Mutating a minibinder against a PEP-CTERM sorting domain-containing protein

The target, from Denitrobaculum tricleocarpae, had this sequence: MKNCKSLLAGLILSFGLTAGVAQAAPIAVTDLDAFNSAIGGAAVTLDTFDTNNFGETSITFESGVVSTRVGVNSGFIPVLDNGVSGSRYRGNVHGGRFNLAELVWTFPVPVVGFIADFSDVGLPIEATISGSGQKFDIADVMGGRDGSFGLLDSMAPFTEIRFSMREGLPASGYLFIDNLRFAAAPSAVSVSEPGTLAILATGLAGFALAGRRRRKMNRRFGF

The starting minibinder had this sequence: SNINFKSEEARKKYKEDITELTGMYVNQLSQFKASLRMLRNGEVPDITEEEAQRLIRKALKGMADLRKFYITIKAELIKKYS

Co-folded model of the target and the binder:
């Protein structure tokens, strides 16, 4: 047995499995009917941006969503941006190390998704669920600068999304947004959780293969 | 202006940095100016005159602060590379 690469290959799979399979990834959606189907009757809040709100680092929409400009000391955002007027939201994002400015939306409750009408979207502005590693180029997903765009993650409800310029680009762009819909996560969401700890092991069945010969464990499913 | 750089490598890095800084300044200044035009011309819907004047003052201060920032960082870049 000169090379134990077969054992190492099994261990390599085990090493990466937990981290690589951490959670289901967000999915982009560009069609309201698809959004409605995916949220399965979850309660939806609609924000039509009918109440003006201007010129502040942090504003609260009528729907309870908080929009906050974040940026290092070099970010200068015009006073009409991060604001609501003319029955729509207007935001501005910047990249680059001298003027980074991003927009963080915080939902009033955990959500399984949102969708909104985006227009005149700057290129390349990305949307991200906070804590997620996946970034979505909004105009690329929509196939243009105008359309509907949203994100769904029923398996990992979220409270926060971020709009940013693609990393490393010293560019800027606008977001004009209307008809924001977001779907609240169910209150019994995920359950009866306290008593069921074996669930996530189900998705780790792959690495359980490696331990199976010597006391490998088929992790049990919960629910 | 003529700057005595430490090396050719420093000059190239200064050119890259100042190009990015100047691009930021021009872009941000243009956006402030566009906001001022809209506010002064009554092009912002459903806004009171009092709120428009408040936002105009805020934009003018923002432009002055942006200029100070640009000047400060440019001086730091010159010091870094010369």
């Amino acid at each position: 047995m000169k090379n134990c690469k077969s054992l190492l290959a099994g261990l390599i799979l085990s090493f990466g499995l937990t981290a690589g399979v951490a959670q289901a990834a967000p999915i982009a959606v560009t069609d309201l009917d698809a959004f409605n189907s995916a949220i399965g009757g979850a309660a939806v809040t609609l924000d039509t941006f009918d109440t003006n709100n201007f010129g502040e680092t942090s504003i609260t929409f009528e729907s309870g969503v908080v929009s906050t400009r974040v940026g290092v000391n070099s970010g200068f955002i015009p006073v009409l941006d991060n604001g609501v007027s003319g029955s729509r939201y207007r935001g501005n994002v910047h990249g680059g190390r001298f003027n980074l400015a991003e927009l963080v939306w915080t939902f009033p409750v955990p959500v399984v998704g949102f969708i909104a009408d985006f227009s005149d979207v700057g290129l390349p502005i990305e949307a991200t669920i906070s804590g997620s590693g996946q970034k979505f180029d909004i105009a690329d997903v929509m196939g243009g600068r105008d359309g509907s765009f949203g994100l769904l993650d029923s398996m990992a409800p979220f409270t926060e999304i971020r709009f940013s310029m693609r990393e490393g680009l010293p560019a800027s762009g606008y977001l004009f947004i209307d008809n924001l819909r977001f779907a609240a996560a169910p209150s019994a969401v995920s359950v009866s959780e306290p008593g069921t700890l074996a669930i996530l092991a189900t998705g780790l069945a792959g690495f359980a293969l490696a331990g199976r010969r010597r006391r490998k464990m088929n992790r049990r499913f919960g629910f | 202006s003529n700057i005595n750089f430490k090396s050719e490598e420093a000059r190239k890095k200064y050119k890259e940095d100042i190009t990015e800084l100047t691009g930021m300044y021009v872009n941000q200044l243009s956006q402030f100016k566009a906001s001022l035009r809209m506010l002064r011309n009554g092009e912002v819907p459903d806004i009171t005159e009092e709120e428009a004047q408040r936002l105009i003052r805020k934009a003018l201060k923002g432009m002055a602060d942006l200029r100070k920032f640009y000047i400060t960082i440019k001086a730091e870049l010159i010091k870094k590379y010369s």

The site consisted mostly of target loops, with exposed hydrophobic side chains at Phe54, Phe76 to Leu80, and Phe98, and charges nearby at Glu56 and Arg97. The binder met it with two helices and their connecting loop. Every structure and binding effect described here was predicted by computation, not measured. Each variant was made from the best design so far, called the parent.

The first variant combined Q31K and D46Y. Binder Gln31, in helix 1, lay against target Pro78, while Asp46, in the loop, hydrogen bonded through its backbone to target Asn52. Compared with the parent, the pair produced looser predicted binding. Lys31 added a salt bridge to target Asp81 and a hydrogen bond to Asn92, and Tyr46 reached target Gly86. However, binder Pro45 lost its bond to Asn52 and Ala59 left target Val79, so the gains may have come at the expense of the existing fit.

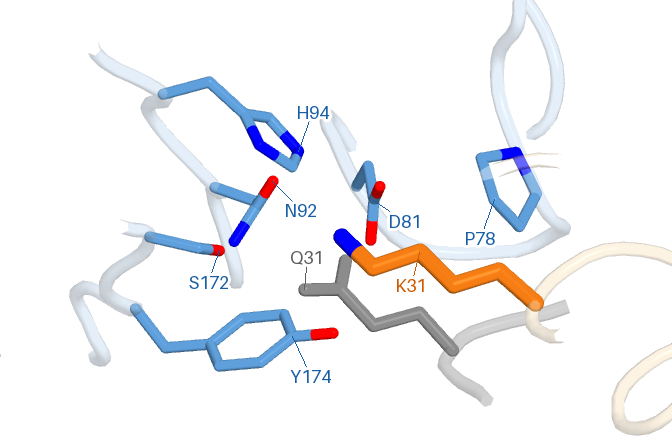
Q31K near target Pro78, Asp81 and Asn92, with the old side chain gray, the new one orange and target residues blue. Throughout, dashed lines are the polar contacts of just the one model drawn; the discussion ignores those that don't recur across predictions.

L39W enlarged a helix 1 leucine that only grazed target Val79 and Leu80. The variant was predicted to underperform the parent. Trp39 made firmer contact with both, but binder Gln31 and Phe32 left target Pro78, and Gln28 lost its hydrogen bond to target His94. The bulky ring probably shifted the helix.

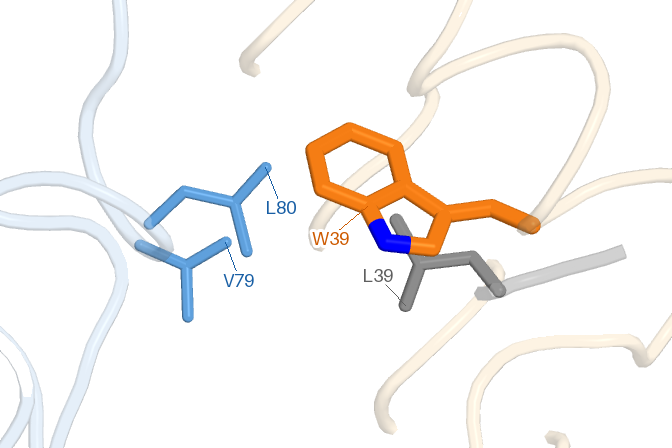
L39W beside target Val79 and Leu80.

L21K and L55F came next. Binder Leu21, in helix 1, touched target Phe98, and Leu55, in helix 2, touched Phe54 and Val79. The computed verdict was strongly destabilizing for binding. The complex could not be modelled reliably, leaving no contacts to interpret. A charge at one hydrophobic contact or crowding at the other could have been responsible.

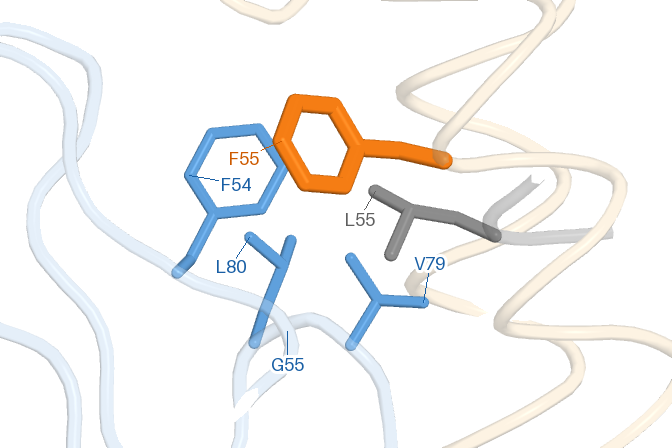
L55F with target Phe54, Gly55, Val79 and Leu80.

E20G was paired with L66T. Binder Glu20, in helix 1, hydrogen bonded to the backbone of target Arg97 and rested on Phe98; Leu66, in helix 2, touched target Phe76. This variant was expected to bind less avidly than the parent. Both smaller residues hardly reached their aromatic partners, and the binder's Gln28 bond to His94 and Ala59 contact with Val79 disappeared. Lost surface was a likely cause, and glycine and threonine also suit helices less well.

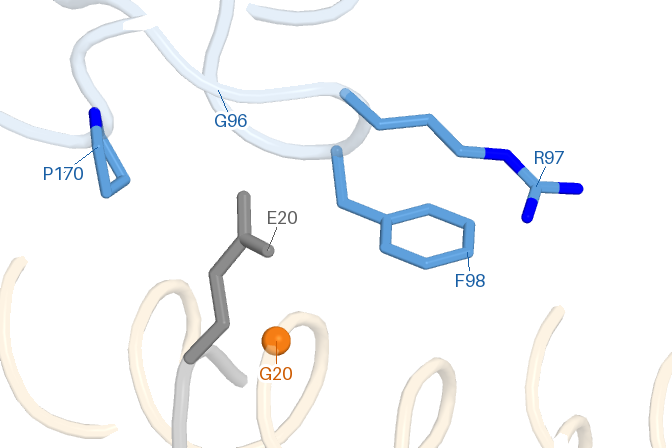
E20G near target Arg97 and Phe98.

F69V shrank a helix 2 residue that lay against target Phe76. Set beside the parent, it gave equivalent predicted binding. Val69 still reached Phe76, suggesting that this contact did not need an aromatic ring.

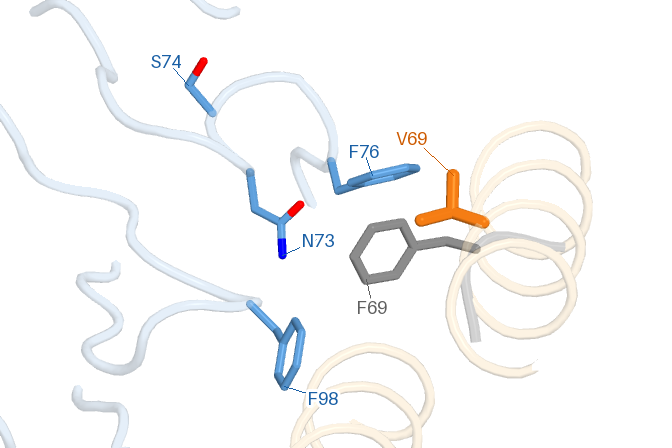
F69V near target Asn73, Phe76 and Phe98.

E20D and E51D shortened two binder glutamates: Glu20, at target Arg97 and Phe98, and Glu51, in helix 2, which skimmed target Phe54. The binder was predicted to perform like the parent. Asp20 kept the Phe98 contact but lost the bond to Arg97, while Asp51 remained marginal. That hydrogen bond appeared dispensable here.

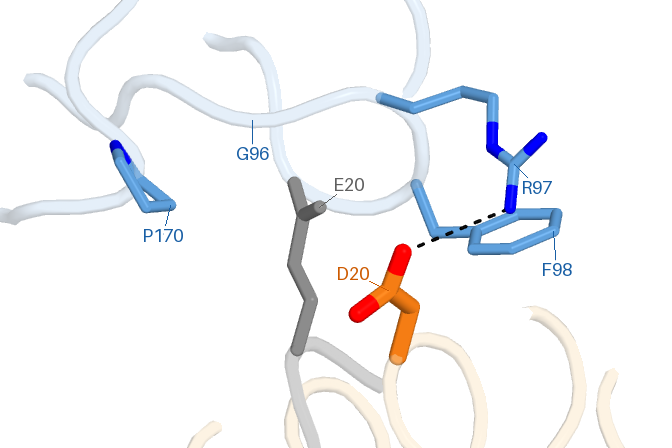
E20D beside target Arg97 and Phe98.

Q31H and L66M altered the binder's contacts with target Pro78 and Phe76, respectively. The computed effect on binding was neutral. His31 kept Pro78 and also touched and hydrogen bonded to target Tyr174, with no evident net benefit. Met66 held on to Phe76, as might be expected of a flexible hydrophobic substitute for leucine.

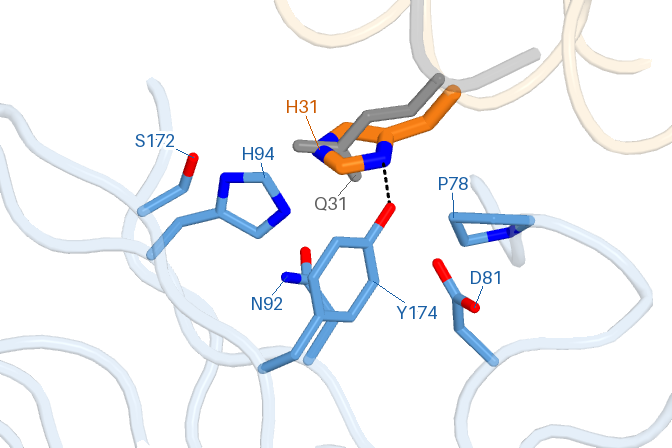
Q31H with target Pro78, Asn92 and Tyr174.

E20D returned alongside P45I. Glu20 contacted target Arg97 and Phe98, while Pro45, in the binder loop, touched target Gly86 and made a backbone hydrogen bond to Asn52. The variant was modelled as binding less avidly than the parent. Asp20 behaved as before, but Ile45 had no consistent partner, and binder Ala59 left Val79. Since E20D had been tolerated in another pairing, suspicion fell on losing the proline, whose rigidity may have shaped the loop.

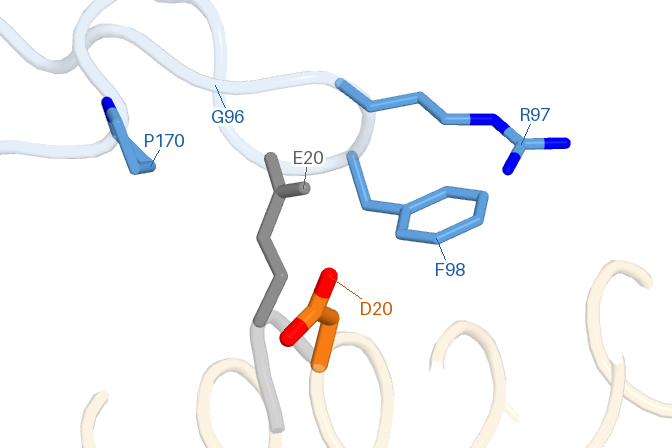
E20D with target Gly96, Arg97, Phe98 and Pro170.

D17Q was combined with E51F. Binder Asp17, in helix 1, formed a salt bridge with target Arg97, and Glu51 lay at the edge of Phe54. Together the mutations loosened predicted binding relative to the parent. Gln17 touched Arg97 and Phe98 without the charge pairing, and Phe51 settled against Phe54. The binder also lost Pro45's bond to Asn52 and Ala59's contact with Val79. The added surface apparently could not repay these losses, though neither mutation was tested alone.

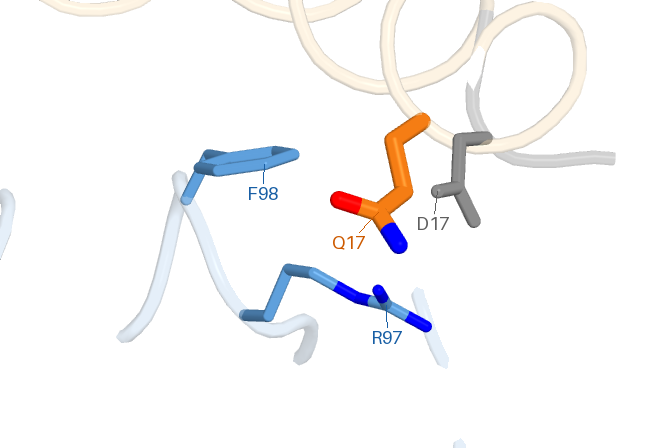
D17Q beside target Arg97 and Phe98.

S35M lengthened a small helix 1 residue that touched target Leu80. The variant fell short of the parent in the prediction. Met35 reached both Ile77 and Leu80, but binder Met38 left Leu80, and the hydrogen bonds from Glu20 to Arg97 and Gln28 to His94 were lost. Accommodating the methionine seemed to disturb contacts along the helix.

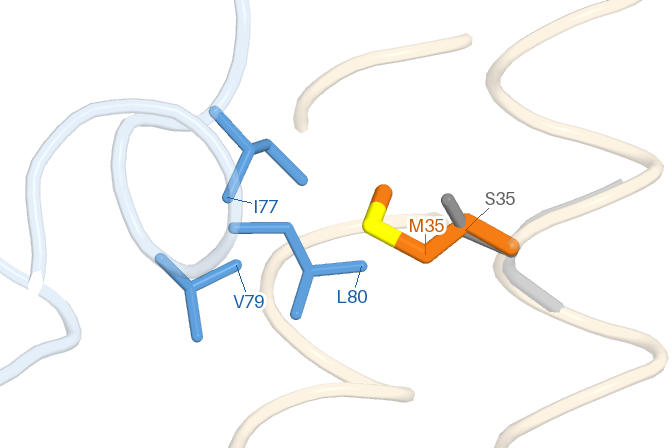
S35M near target Ile77, Val79 and Leu80, with the old binder laid onto the new pose.

S35Q replaced the same serine beside target Leu80. The computed verdict was stabilizing for binding, and this variant became the parent. Gln35 lay against target Pro78 and Leu80 and hydrogen bonded to the backbones of Val79 and Leu80, as well as to Asp81. Binder Gln31 traded its Pro78 contact for a bond to target Asn92, and Phe69 reached target Asn73. Glutamine is about as long as methionine, so the difference probably lay in its amide, which could satisfy the polar backbone of this hydrophobic-looking loop.

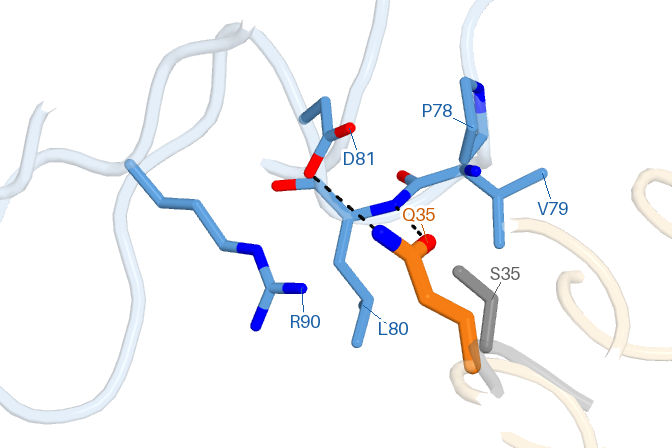
S35Q with target Pro78, Val79, Leu80 and Asp81.

F32Y added a hydroxyl to the helix 1 ring that sat against target Phe76, Ile77 and Pro78. It was expected to bind about as well as the parent, which now carried Gln35. Tyr32 retained Phe76 and Pro78, lost Ile77 and formed no hydrogen bond to the target. Keeping the ring seemed sufficient.

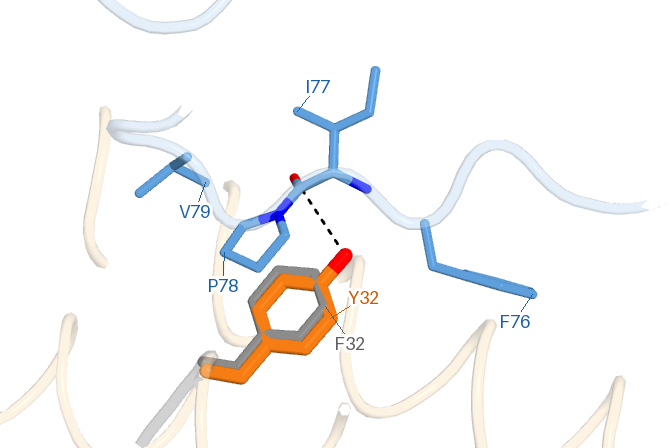
F32Y against target Phe76, Ile77 and Pro78.

V44D changed a binder loop valine that touched target Phe54 and Leu80. Compared with the parent, it produced looser predicted binding. Asp44 left both and merely brushed target Ser85. Neighbouring Pro45 lost Asn52 and Gly86, and Gln31 lost its bond to Asn92. A carboxylate is costly to bury against hydrophobic side chains, which probably unsettled the loop.

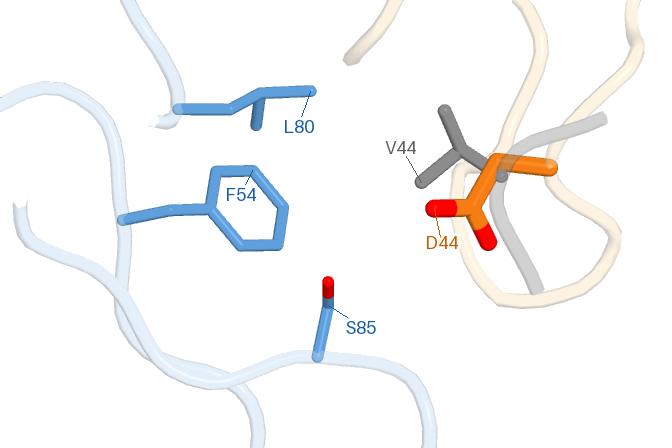
V44D near target Phe54, Leu80 and Ser85.

Q28N and Q35V changed two helix 1 glutamines. In this parent, Gln28 only lightly touched target Phe76, Pro78, His94 and Asn99, whereas Gln35 bonded to the stretch from Val79 to Asp81. The variant was predicted to underperform the parent. Asn28 found hydrogen bonds to target Asn73 and Asn99, but Val35 made none and scarcely reached the loop. Binder Gln31, Met38 and Pro45 also lost contacts. This fitted the need for an amide at position 35, although Q28N may have contributed.

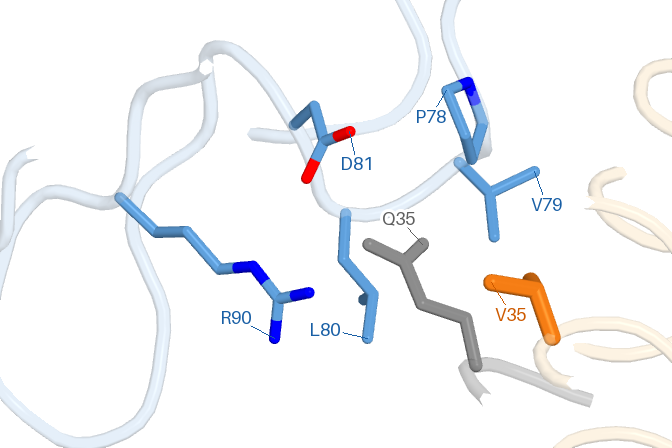
Q35V with target Pro78, Val79, Leu80 and Asp81.

Q31M removed the binder's hydrogen-bonding amide beside target Asn92 and Ser172. The change was computed to be neutral for binding. Met31 lay across target Pro78, Asn92, His94 and Tyr174, so added surface contact plausibly made up for the missing bonds.

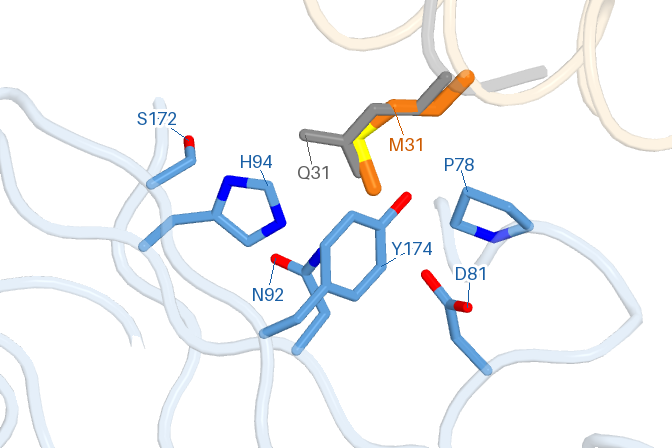
Q31M among target Pro78, Asn92, His94, Ser172 and Tyr174.

E51A and K58R both fell in helix 2. Glu51 now rested on target Phe54, while Lys58 formed a salt bridge with target Glu56, bonded to the Gly55 backbone and touched Val79. The variant was expected to bind about as avidly as the parent. Ala51 had no lasting contact, Arg58 kept only the Gly55 bond, and binder Gln31 gained a bond to Tyr174. The lost contacts may have mattered little, perhaps because binder Arg54 also paired with Glu56.

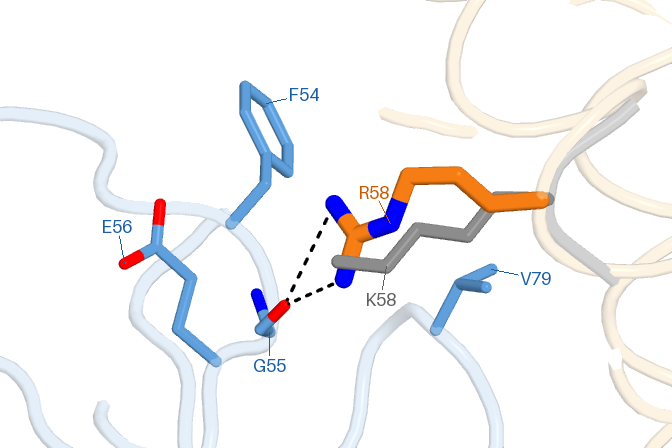
K58R near target Gly55, Glu56 and Val79.

M38E was paired with I73M. Binder Met38, in helix 1, touched target Leu80, and Ile73, in helix 2, touched Phe98. Against the parent, the pair produced tighter predicted binding and was kept. Glu38 formed a salt bridge with target Arg90, binder Leu39 took up contact with Leu80, and Met73 stayed on Phe98. The hydrogen bonds from binder Pro45 and Asp46 to Asn52, and from Lys58 to Gly55, were lost. The new charge pair was a plausible source of the gain, but neither mutation was isolated.

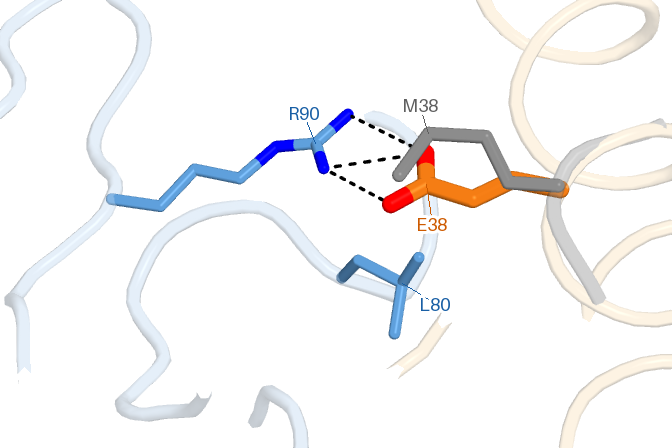
M38E near target Leu80 and Arg90.

That variant, carrying S35Q, M38E and I73M, was the best overall. Its interface was modelled with confidence, and its predicted binding was far better than that of the starting design. Its sequence was: SNINFKSEEARKKYKEDITELTGMYVNQLSQFKAQLRELRNGEVPDITEEEAQRLIRKALKGMADLRKFYITMKAELIKKYS

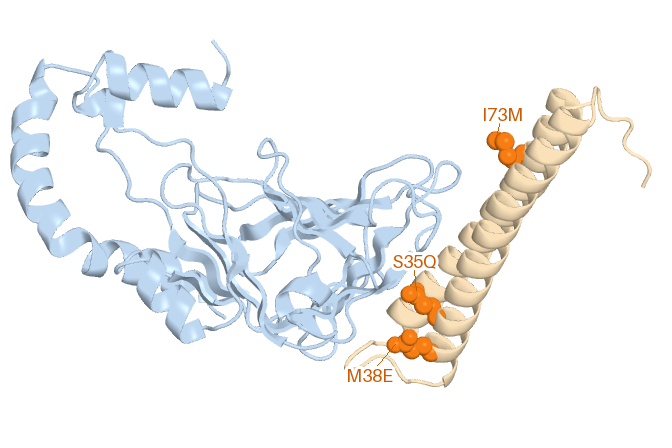
The final complex, with the target pale blue, the binder pale orange and side chains that differ from the start as orange spheres.

The predictions favored a binder that covered the target's exposed hydrophobic residues with side chains of fitting size. Binder Val44, Ile47 and Leu55 covered target Phe54; Phe32, Leu66 and Phe69 met Phe76; and Leu21 and Met73 met Phe98. The clearest single gain came from glutamine at binder position 35, bonding to the target loop from Val79 to Asp81. Complementary charges completed the interface, with binder Asp17 and Glu20 facing target Arg97, Glu38 facing Arg90, and Arg54 and Lys58 facing Glu56. Position 31 accepted polar or hydrophobic side chains, position 32 tyrosine, and position 69 valine.

The predictions disfavored methionine at binder position 35, tryptophan at 39 and aspartate at 44. Less certainly, because the mutations came in pairs, they argued against replacing Pro45, neutralizing Asp17, stripping back positions 20 and 66, and above all combining Lys21 with Phe55. New contacts were most promising when they matched the target's local chemistry without displacing helix 1.